# Reshaping a minibinder for a DUF952 domain-containing protein

The target is a DUF952 domain-containing protein from Cytophagales.

Target sequence: MIYHIVVQSEWSLQANHDLYFPADFNSVGFIHCCTYSQLKGVLQRYFQDRSDLLLLSIDEHMLDAELKYEPGLNGELFPHLYGPINSKSIVKVELIR

Starting minibinder: MTLEEQLEAALALVRARLSPEDAREVARGVRRIFARFARVARRYPGHEVQVPYYLRVSDDGIHRFEALMYVVPRSSGRPVPESSREYRFVYRAQ

Structure prediction before any mutation:
């Protein structure tokens, strides 16, 4: 199980579509995901003082795009998804702070 | 970026990743998708657009262009959910 954090307004653009793309996909080239143990650190580092966040729970075995574990800023390995998240791989969407 | 600028970027990707023959066919599909969204975008004067896309090139010869397109008015900077369209084009090389 891997996770992706999305702002509620961005999710509303795509909730009824078969594919999810973050707005910066063309410039970044992959989707930033995290493991459960990494989630707290990601929220503290990148999403401080945000209250409109959704957590996508993703079954990595159902992904269509290629998943690679690659070093982040501090050398810790993070799951990077090279393509959009196909909607069938999203098993849960829940509001988080 | 304008929709036309984003079309040219998408076409450049297609030409870089595929044989000239396959790129010509996929580019035709990509142009049709962008033309369809252009009709949506005309309803929002003074707009910008966001067009994240992905070209999937497979060893089985099935190539897919997948995109999400939506309008972002310059006045608000906020995406318009009702403008959001998802497009797919599938090309099967021989």
């Amino acid at each position: 199980m891997i996770y992706h954090i999305v702002v509620q307004s961005e999710w509303s653009l795509q909730a009824n579509h078969d594919l999810y793309f973050p707005a910066d996909f063309n410039s970044v080239g992959f989707i930033h995901c995290c493991t459960y143990s990494q989630l707290k650190g990601v929220l503290q580092r990148y999403f401080q003082d945000r209250s409109d966040l959704l957590l996508l729970s993703i079954d990595e075995h159902m992904l269509d795009a290629e998943l690679k574990y690659e070093p982040g800023l501090n050398g810790e390995l993070f799951p990077h998804l090279y393509g959009p998240i196909n909607s069938k791989s999203i098993v849960k969407v829940e509001l988080i702070r | 970026m304008t929709l036309e600028e984003q079309l040219e970027a998408a076409l450049a990707l297609v030409r870089a990743r595929l044989s000239p023959e396959d790129a010509r066919e996929v580019a035709r599909g990509v142009r049709r998708i962008f033309a369809r969204f252009a009709r949506v975008a005309r309803r929002y004067p003074g707009h910008e657009v966001q067009v994240p896309y992905y070209l999937r090139v497979s060893d089985d010869g099935i190539h897919r262009f997948e995109a999400l397109m939506y309008v972002v008015p310059r006045s608000s900077g906020r995406p318009v959910p009702e403008s959001s369209r998802e497009y797919r084009f599938v090309y099967r090389a021989q």

All structures and changes in binding described here come from computation, and none has been measured.

## The first two strands

The first design carries P52L+Y53V, in the binder's first strand. Pro52 rests against the target's Phe21, while Tyr53 lies against the target's Asn26 and forms a backbone hydrogen bond with it. The modelled interface deteriorates sharply, and the binder can no longer be placed reliably. Losing either ring may remove packing that positions the strand, but the two effects cannot be separated.

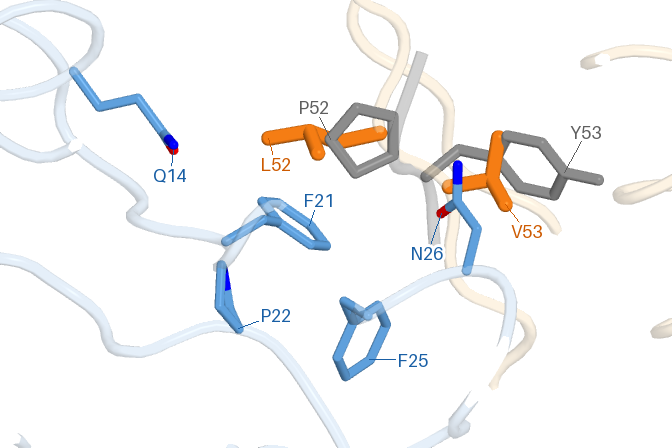
P52L+Y53V near the target's Phe21, Phe25 and Asn26, with old side chains in gray, new ones in orange and target residues in blue. Each close-up shows one of several predicted models, with close polar atoms joined by dashes; the text follows the consensus of the predictions, so the two can differ.

E66V replaces a second-strand glutamate that touches the target's Leu19. This design ranks worse than the start. Valine might seem a natural partner for leucine, yet no dependable binding arrangement emerges. The position may be partly exposed to water and better served by a polar side chain.

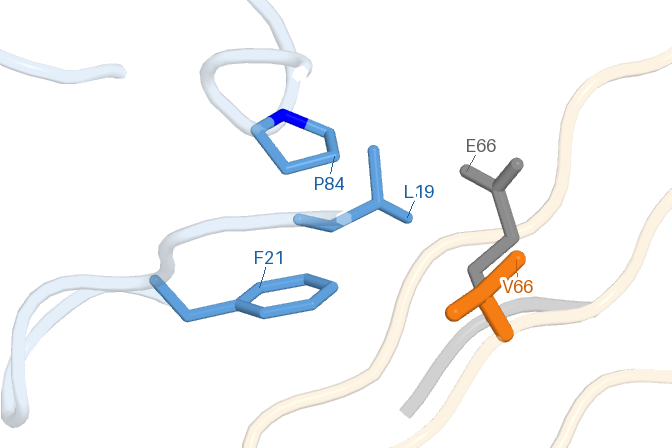
E66V beside the target's Leu19, Phe21 and Pro84.

## The loop and the third strand

In P79D+R85Y, the binder gives up a loop proline that contacts the target's Leu13 and a third-strand arginine that grazes the target's His17. Computed binding goes down. Asp79 finds no lasting partner, and Tyr85 stays as peripheral as the arginine. Among other shifts, the binder's Tyr70 leaves Leu13 for the target's Gln14. Reduced cover for the hydrophobic leucine is a plausible cost.

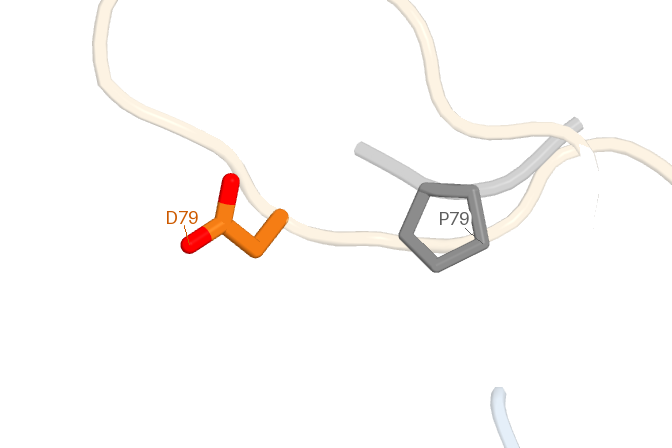
P79D, with the old binder laid onto the new pose and no target residue near enough to draw.

R56Q+E86K alters two hydrogen-bonding residues. Arg56 bonds to the backbone of the target's Asp64. Glu86 lies along the target's His17, Asp18 and Leu19, bonding to the backbone of the last two despite sharing the aspartate's negative charge. The predicted effect is negative, and the binder's placement becomes uncertain. Lysine removes the like-charge pairing but cannot accept hydrogen bonds, which may matter more. R56Q could also contribute.

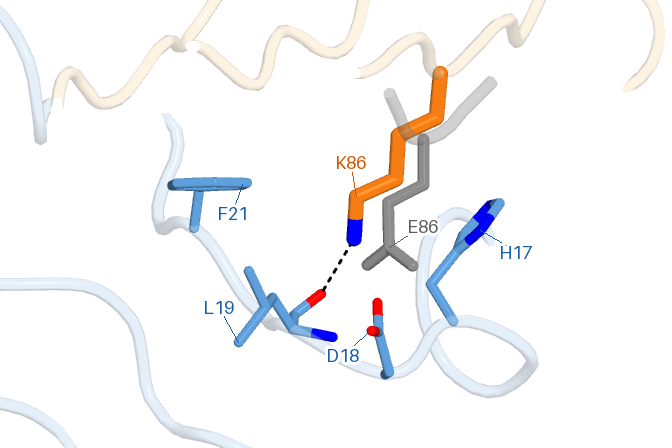
E86K alongside the target's His17, Asp18 and Leu19.

E86Q changes that same glutamate alone, putting a neutral amide beside the target's Asp18. The modelled interface improves, and this design becomes the running best. Gln86 keeps the bonds to the backbone of the target's Asp18 and Leu19 and still lies against His17 and Leu19. Elsewhere, the binder's Ser84 gains packing with the target's Leu13, while its Arg88 loses packing with Asp18. Glutamine probably relieves the repulsion while preserving glutamate's reach and hydrogen bonding.

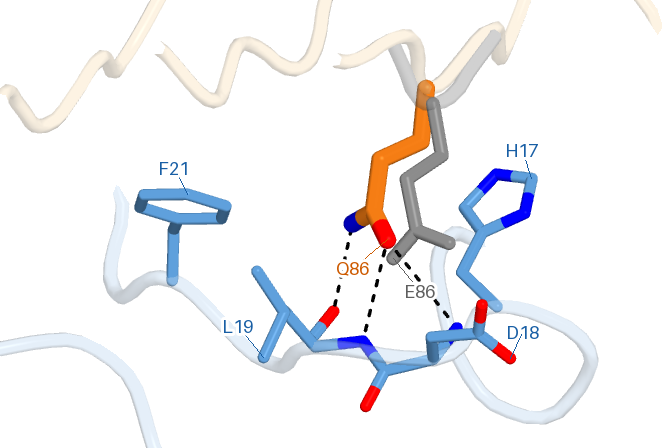
E86Q next to the target's His17, Asp18 and Leu19.

## Around the target's Leu13 and Leu19

With Gln86 carried forward, E66F+Y70K changes two second-strand residues: Glu66, which meets the target's Leu19, and Tyr70, which meets its Leu13. The design ranks far worse and yields no trustworthy model of the complex. A charged lysine may be a poor substitute for a ring against leucine, and phenylalanine may be too bulky or nonpolar for position 66.

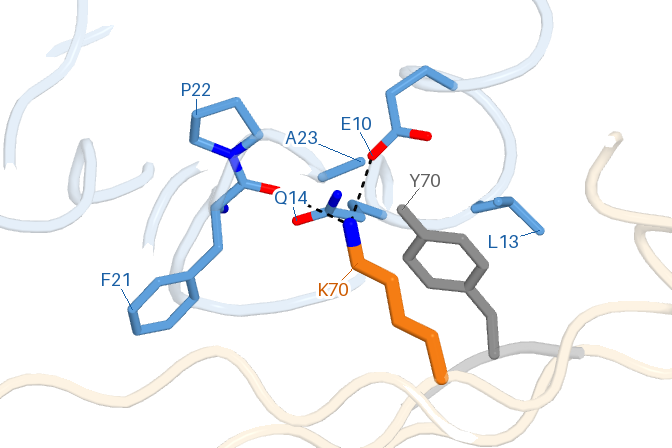
Y70K among the target's Glu10, Leu13, Gln14 and Phe21.

P79M+S84D lies within the binder's loop. Both original residues touch the target's Leu13, and Ser84 also hydrogen-bonds to that leucine's backbone and to the target's His17. Computed binding goes down steeply, with no well-defined pose. Aspartate cannot donate a hydrogen bond as serine does, and methionine may loosen a loop that proline stiffens. Either could be responsible.

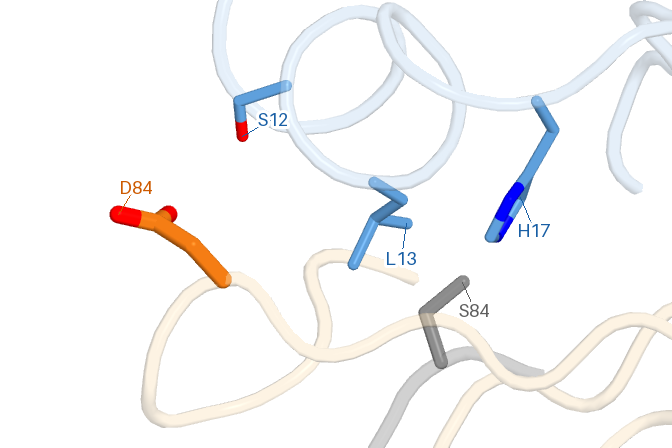
S84D near the target's Ser12, Leu13 and His17, with the variant laid onto the earlier design's pose.

Next comes R56Y+Y70L, replacing the arginine bonded to the backbone of the target's Asp64 and the tyrosine on its Leu13. The modelled interface deteriorates. Tyr56 now meets the target's Pro84, and Leu70 the target's Ala23. Meanwhile, the binder's Pro79 loses Leu13, and its Gln86 loses both packing and hydrogen bonding with the target's Leu19. The new hydrophobic contacts apparently do not repay these losses.

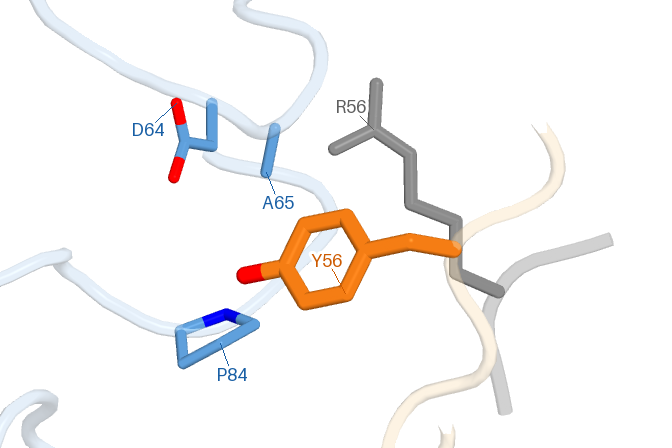
R56Y with the target's Asp64, Ala65 and Pro84.

E66Y+S84L enlarges the glutamate beside the target's Leu19 and the serine bonded to its Leu13 and His17. The result ranks worse than the running best. Both new side chains touch the same partners, but leucine cannot make serine's hydrogen bonds, and the binder's Gln86 and Arg56 also lose their bonds to the target backbone. Added bulk seems a poor exchange for these polar contacts.

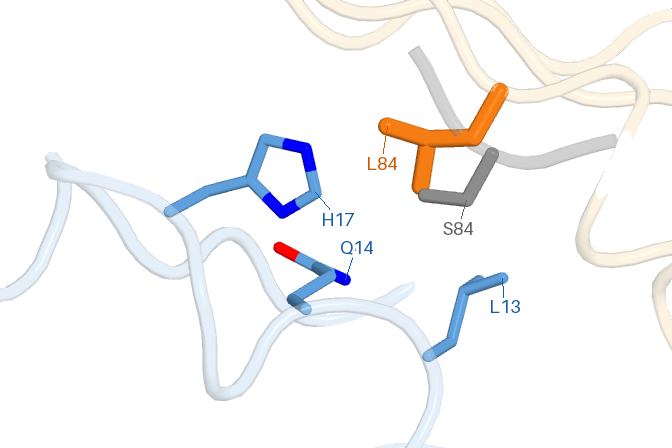
S84L beside the target's Leu13, Gln14 and His17.

Y70D+Q86E replaces the ring on the target's Leu13 and returns the glutamine along its His17, Asp18 and Leu19 to glutamate. The predicted effect is strongly negative, leaving the binding geometry unresolved. The reversal presumably restores repulsion from Asp18, while a short, charged aspartate offers the leucine little surface.

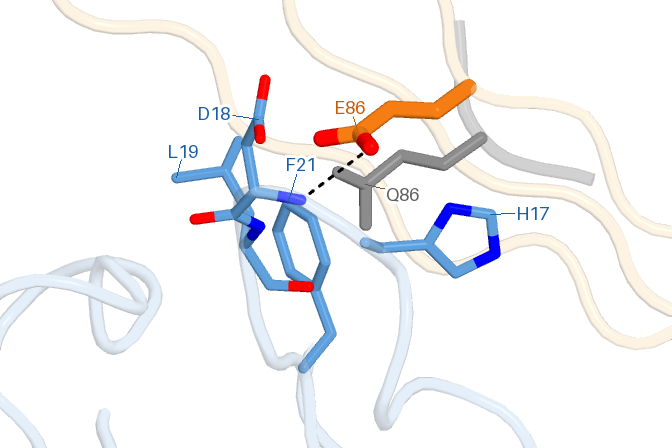
Q86E alongside the target's His17, Asp18 and Leu19.

Y70R changes only the tyrosine that leans on the target's Leu13. Computed binding goes down by a large margin. Arg70 nevertheless keeps the leucine contact and forms a salt bridge with the target's Glu10, and the binder's Glu66 gains contact with the target's Phe21. These contacts do not explain the loss. Perhaps the site needs a flat aromatic ring, for which a salt bridge is no substitute.

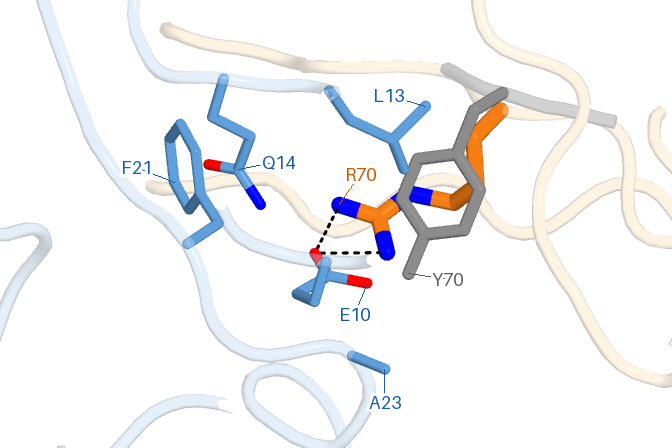
Y70R near the target's Glu10, Leu13 and Gln14.

## The outer strands and the loop

P52N+S75A combines a mutation of the proline on the target's Phe21 with one of a loop serine that has no persistent target contact. The design ranks better and becomes the running best, so both mutations join E86Q.

Asn52 keeps the Phe21 contact and adds hydrogen bonds to the backbone of the target's Pro22 and Asn26. The binder's Gln50 gains a bond to the backbone of the target's Ala23. Its Pro81 gains packing with the target's Leu13 as Ser84 loses it, and its Arg56 lets go of the target's Asp64. Asparagine can donate hydrogen bonds where proline cannot, making it the likelier contributor, though neither mutation is tested alone.

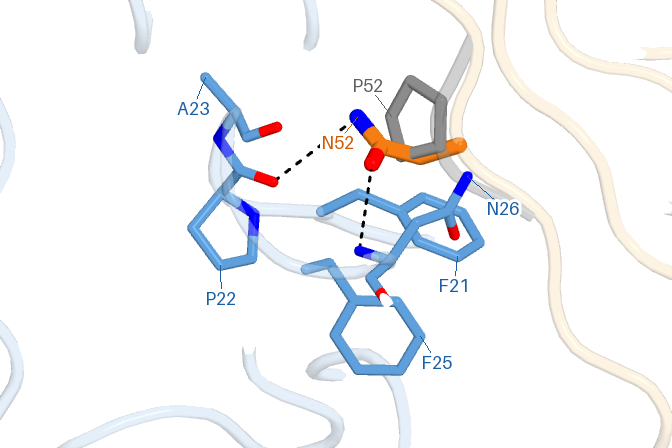
P52N with the target's Phe21, Pro22, Ala23 and Asn26.

V80A+R85A trims two binder residues at the margin: Val80 only brushes the target's Leu13, and Arg85 its His17. The modelled interface deteriorates severely, and no reliable pose remains. Such faint contacts hardly account for this. One or both side chains may instead help hold the binder's loop and third strand in shape.

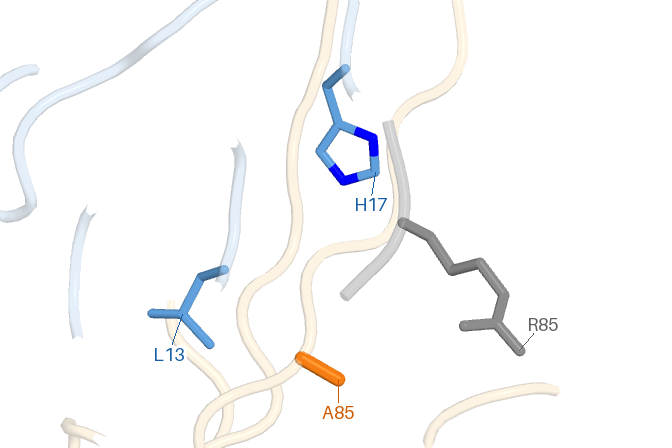
R85A near the target's Leu13 and His17, with the variant superimposed on the earlier design's pose.

Y54F+E66Q makes two conservative mutations. Tyr54 nestles among the target's Phe21, Phe25, Gly83 and Pro84 and hydrogen-bonds to the backbone of its Tyr82, while Glu66 touches the target's Leu19. Computed binding is essentially unchanged, and the running best stays as it is. Phe54 retains the packing without the hydrogen bond, Gln66 still meets Leu19, and the binder's Arg56 regains its bond to the target's Asp64. Unless opposing effects cancel, neither the hydroxyl at 54 nor the charge at 66 seems essential.

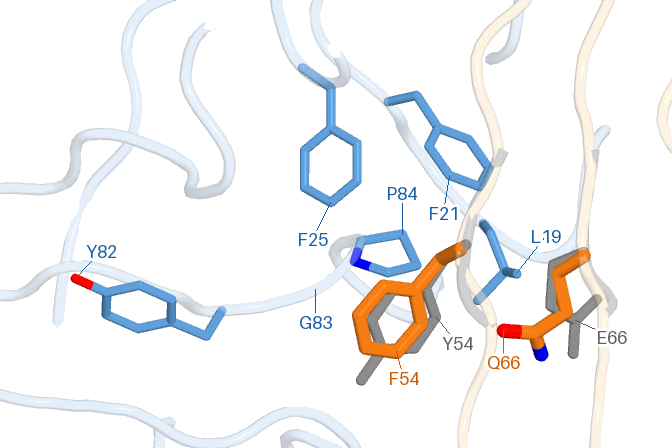
Y54F+E66Q among the target's Leu19, Phe21, Phe25, Tyr82 and Pro84.

R56E+R85M removes two binder arginines that, in the running best, merely skim the target's Asp64 and His17, respectively. This design ranks much worse. Glu56 makes no stable contact, Met85 remains marginal, and the binder's Pro81 loses the target's Leu13. The acid at 56 may be repelled by Asp64, or Arg85 may have a structural role, but the contacts say little.

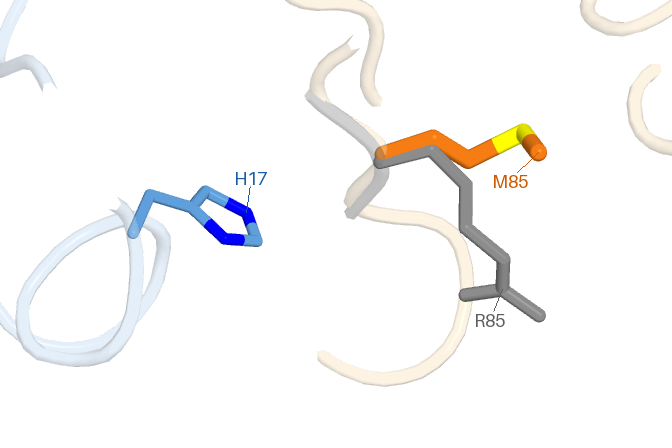
R85M beside the target's His17.

Y54I+Q86N changes the ring seated against the target's Phe21 and Phe25 and the amide bonded to the backbone of its Asp18 and Leu19. The predicted effect is large and negative, and the model cannot settle on a binding arrangement. Branched isoleucine probably fails to reproduce the ring's broad packing, and asparagine, one carbon shorter than glutamine, may not reach the backbone. Their separate costs are unknown.

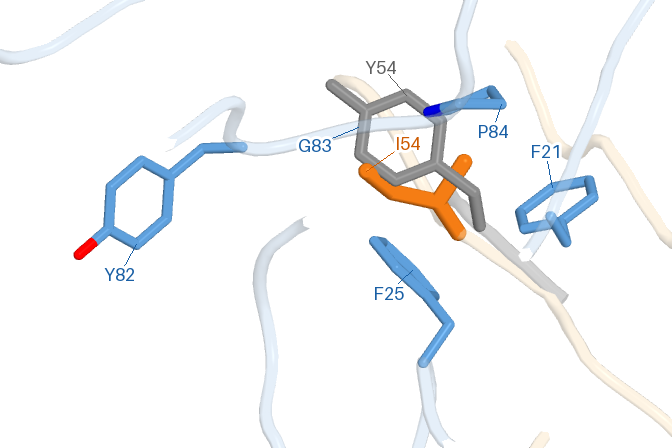
Y54I with the target's Phe21, Phe25, Tyr82 and Pro84.

## Beside the target's Asp18 and Leu19

Q86R alone replaces the glutamine lying along the target's His17 to Leu19 with a longer, positive side chain. Computed binding goes down markedly. Arg86 keeps the packing and the bond to Leu19, but loses the bond to the target's Asp18 and forms no salt bridge with it. Among wider shifts, the binder's Arg78 pairs with the target's Asp52, while binder residues Val51, Leu68 and Pro81 lose contacts. Fit to the backbone appears to count for more here than opposite charge.

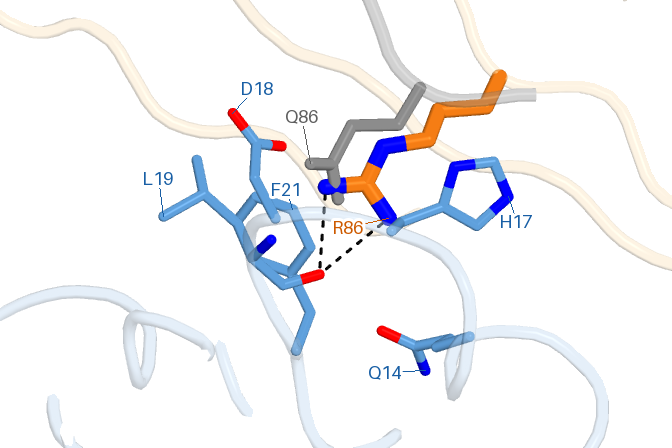
Q86R next to the target's His17, Asp18 and Leu19.

Q6R+E66D changes a first-helix glutamine with no regular target contact and shortens the glutamate on the target's Leu19. The modelled interface improves, and both mutations are kept. Arg6 likewise has no steady partner, Asp66 still touches Leu19, and the binder's Val51 loses its backbone bond to the target's Asn26. No new contact explains the gain. A shorter polar side chain may fit more easily, or Arg6 may act through the binder's fold or overall charge.

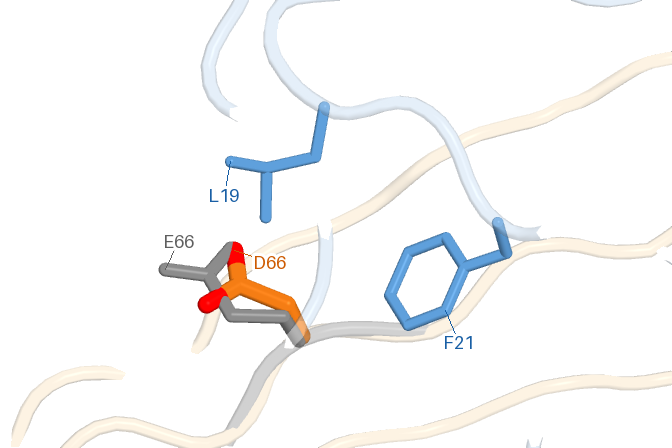
E66D beside the target's Leu19 and Phe21.

## The whole interface

The best design overall carries Q6R+P52N+E66D+S75A+E86Q. It ranks far better than the start, and its interface is predicted with confidence.

Final sequence: MTLEERLEAALALVRARLSPEDAREVARGVRRIFARFARVARRYPGHEVQVNYYLRVSDDGIHRFDALMYVVPRASGRPVPESSRQYRFVYRAQ

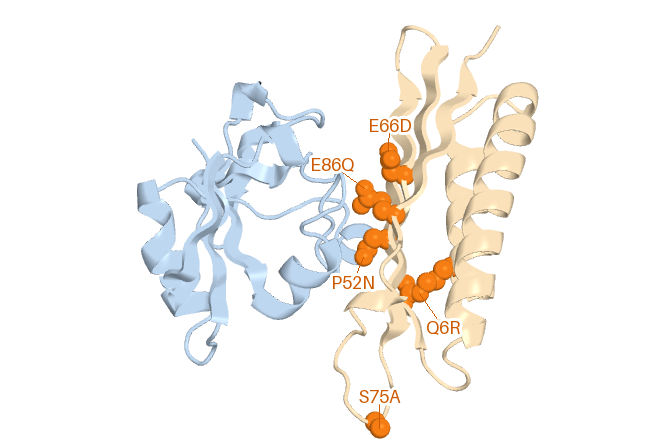
The final complex, with the target in pale blue, the binder in pale orange and side chains that differ from the start as orange spheres.

On the binder's first strand, the predictions favor an aromatic ring at 54, tyrosine or apparently phenylalanine, against the target's Phe21, Phe25, Gly83 and Pro84. The binder's Gln50 and Tyr53 supply hydrogen bonds to the target's Ala23 and Asn26. Asparagine is the favored choice at 52, although only its packing with the target's Phe21 remains a clear contact in the final model.

Along the target's His17 to Leu19, the clearest preference is for glutamine at binder position 86, which is neutral and the right length to bond to the backbone. Position 66 seems to suit a modest polar side chain. Around the target's Leu13, the models favor keeping the binder's Tyr70, Pro79 and small, hydrogen-bonding Ser84. The binder's Leu68 and Pro81 add packing, though neither is varied.

The predictions argue against glutamate or arginine at 86, arginine at 70 and valine at 66. Less directly, because the evidence comes from paired mutations, they also discourage bulk or charge at 84, losing the ring at 54, and replacing Arg56 or Arg85, however slight their contacts look.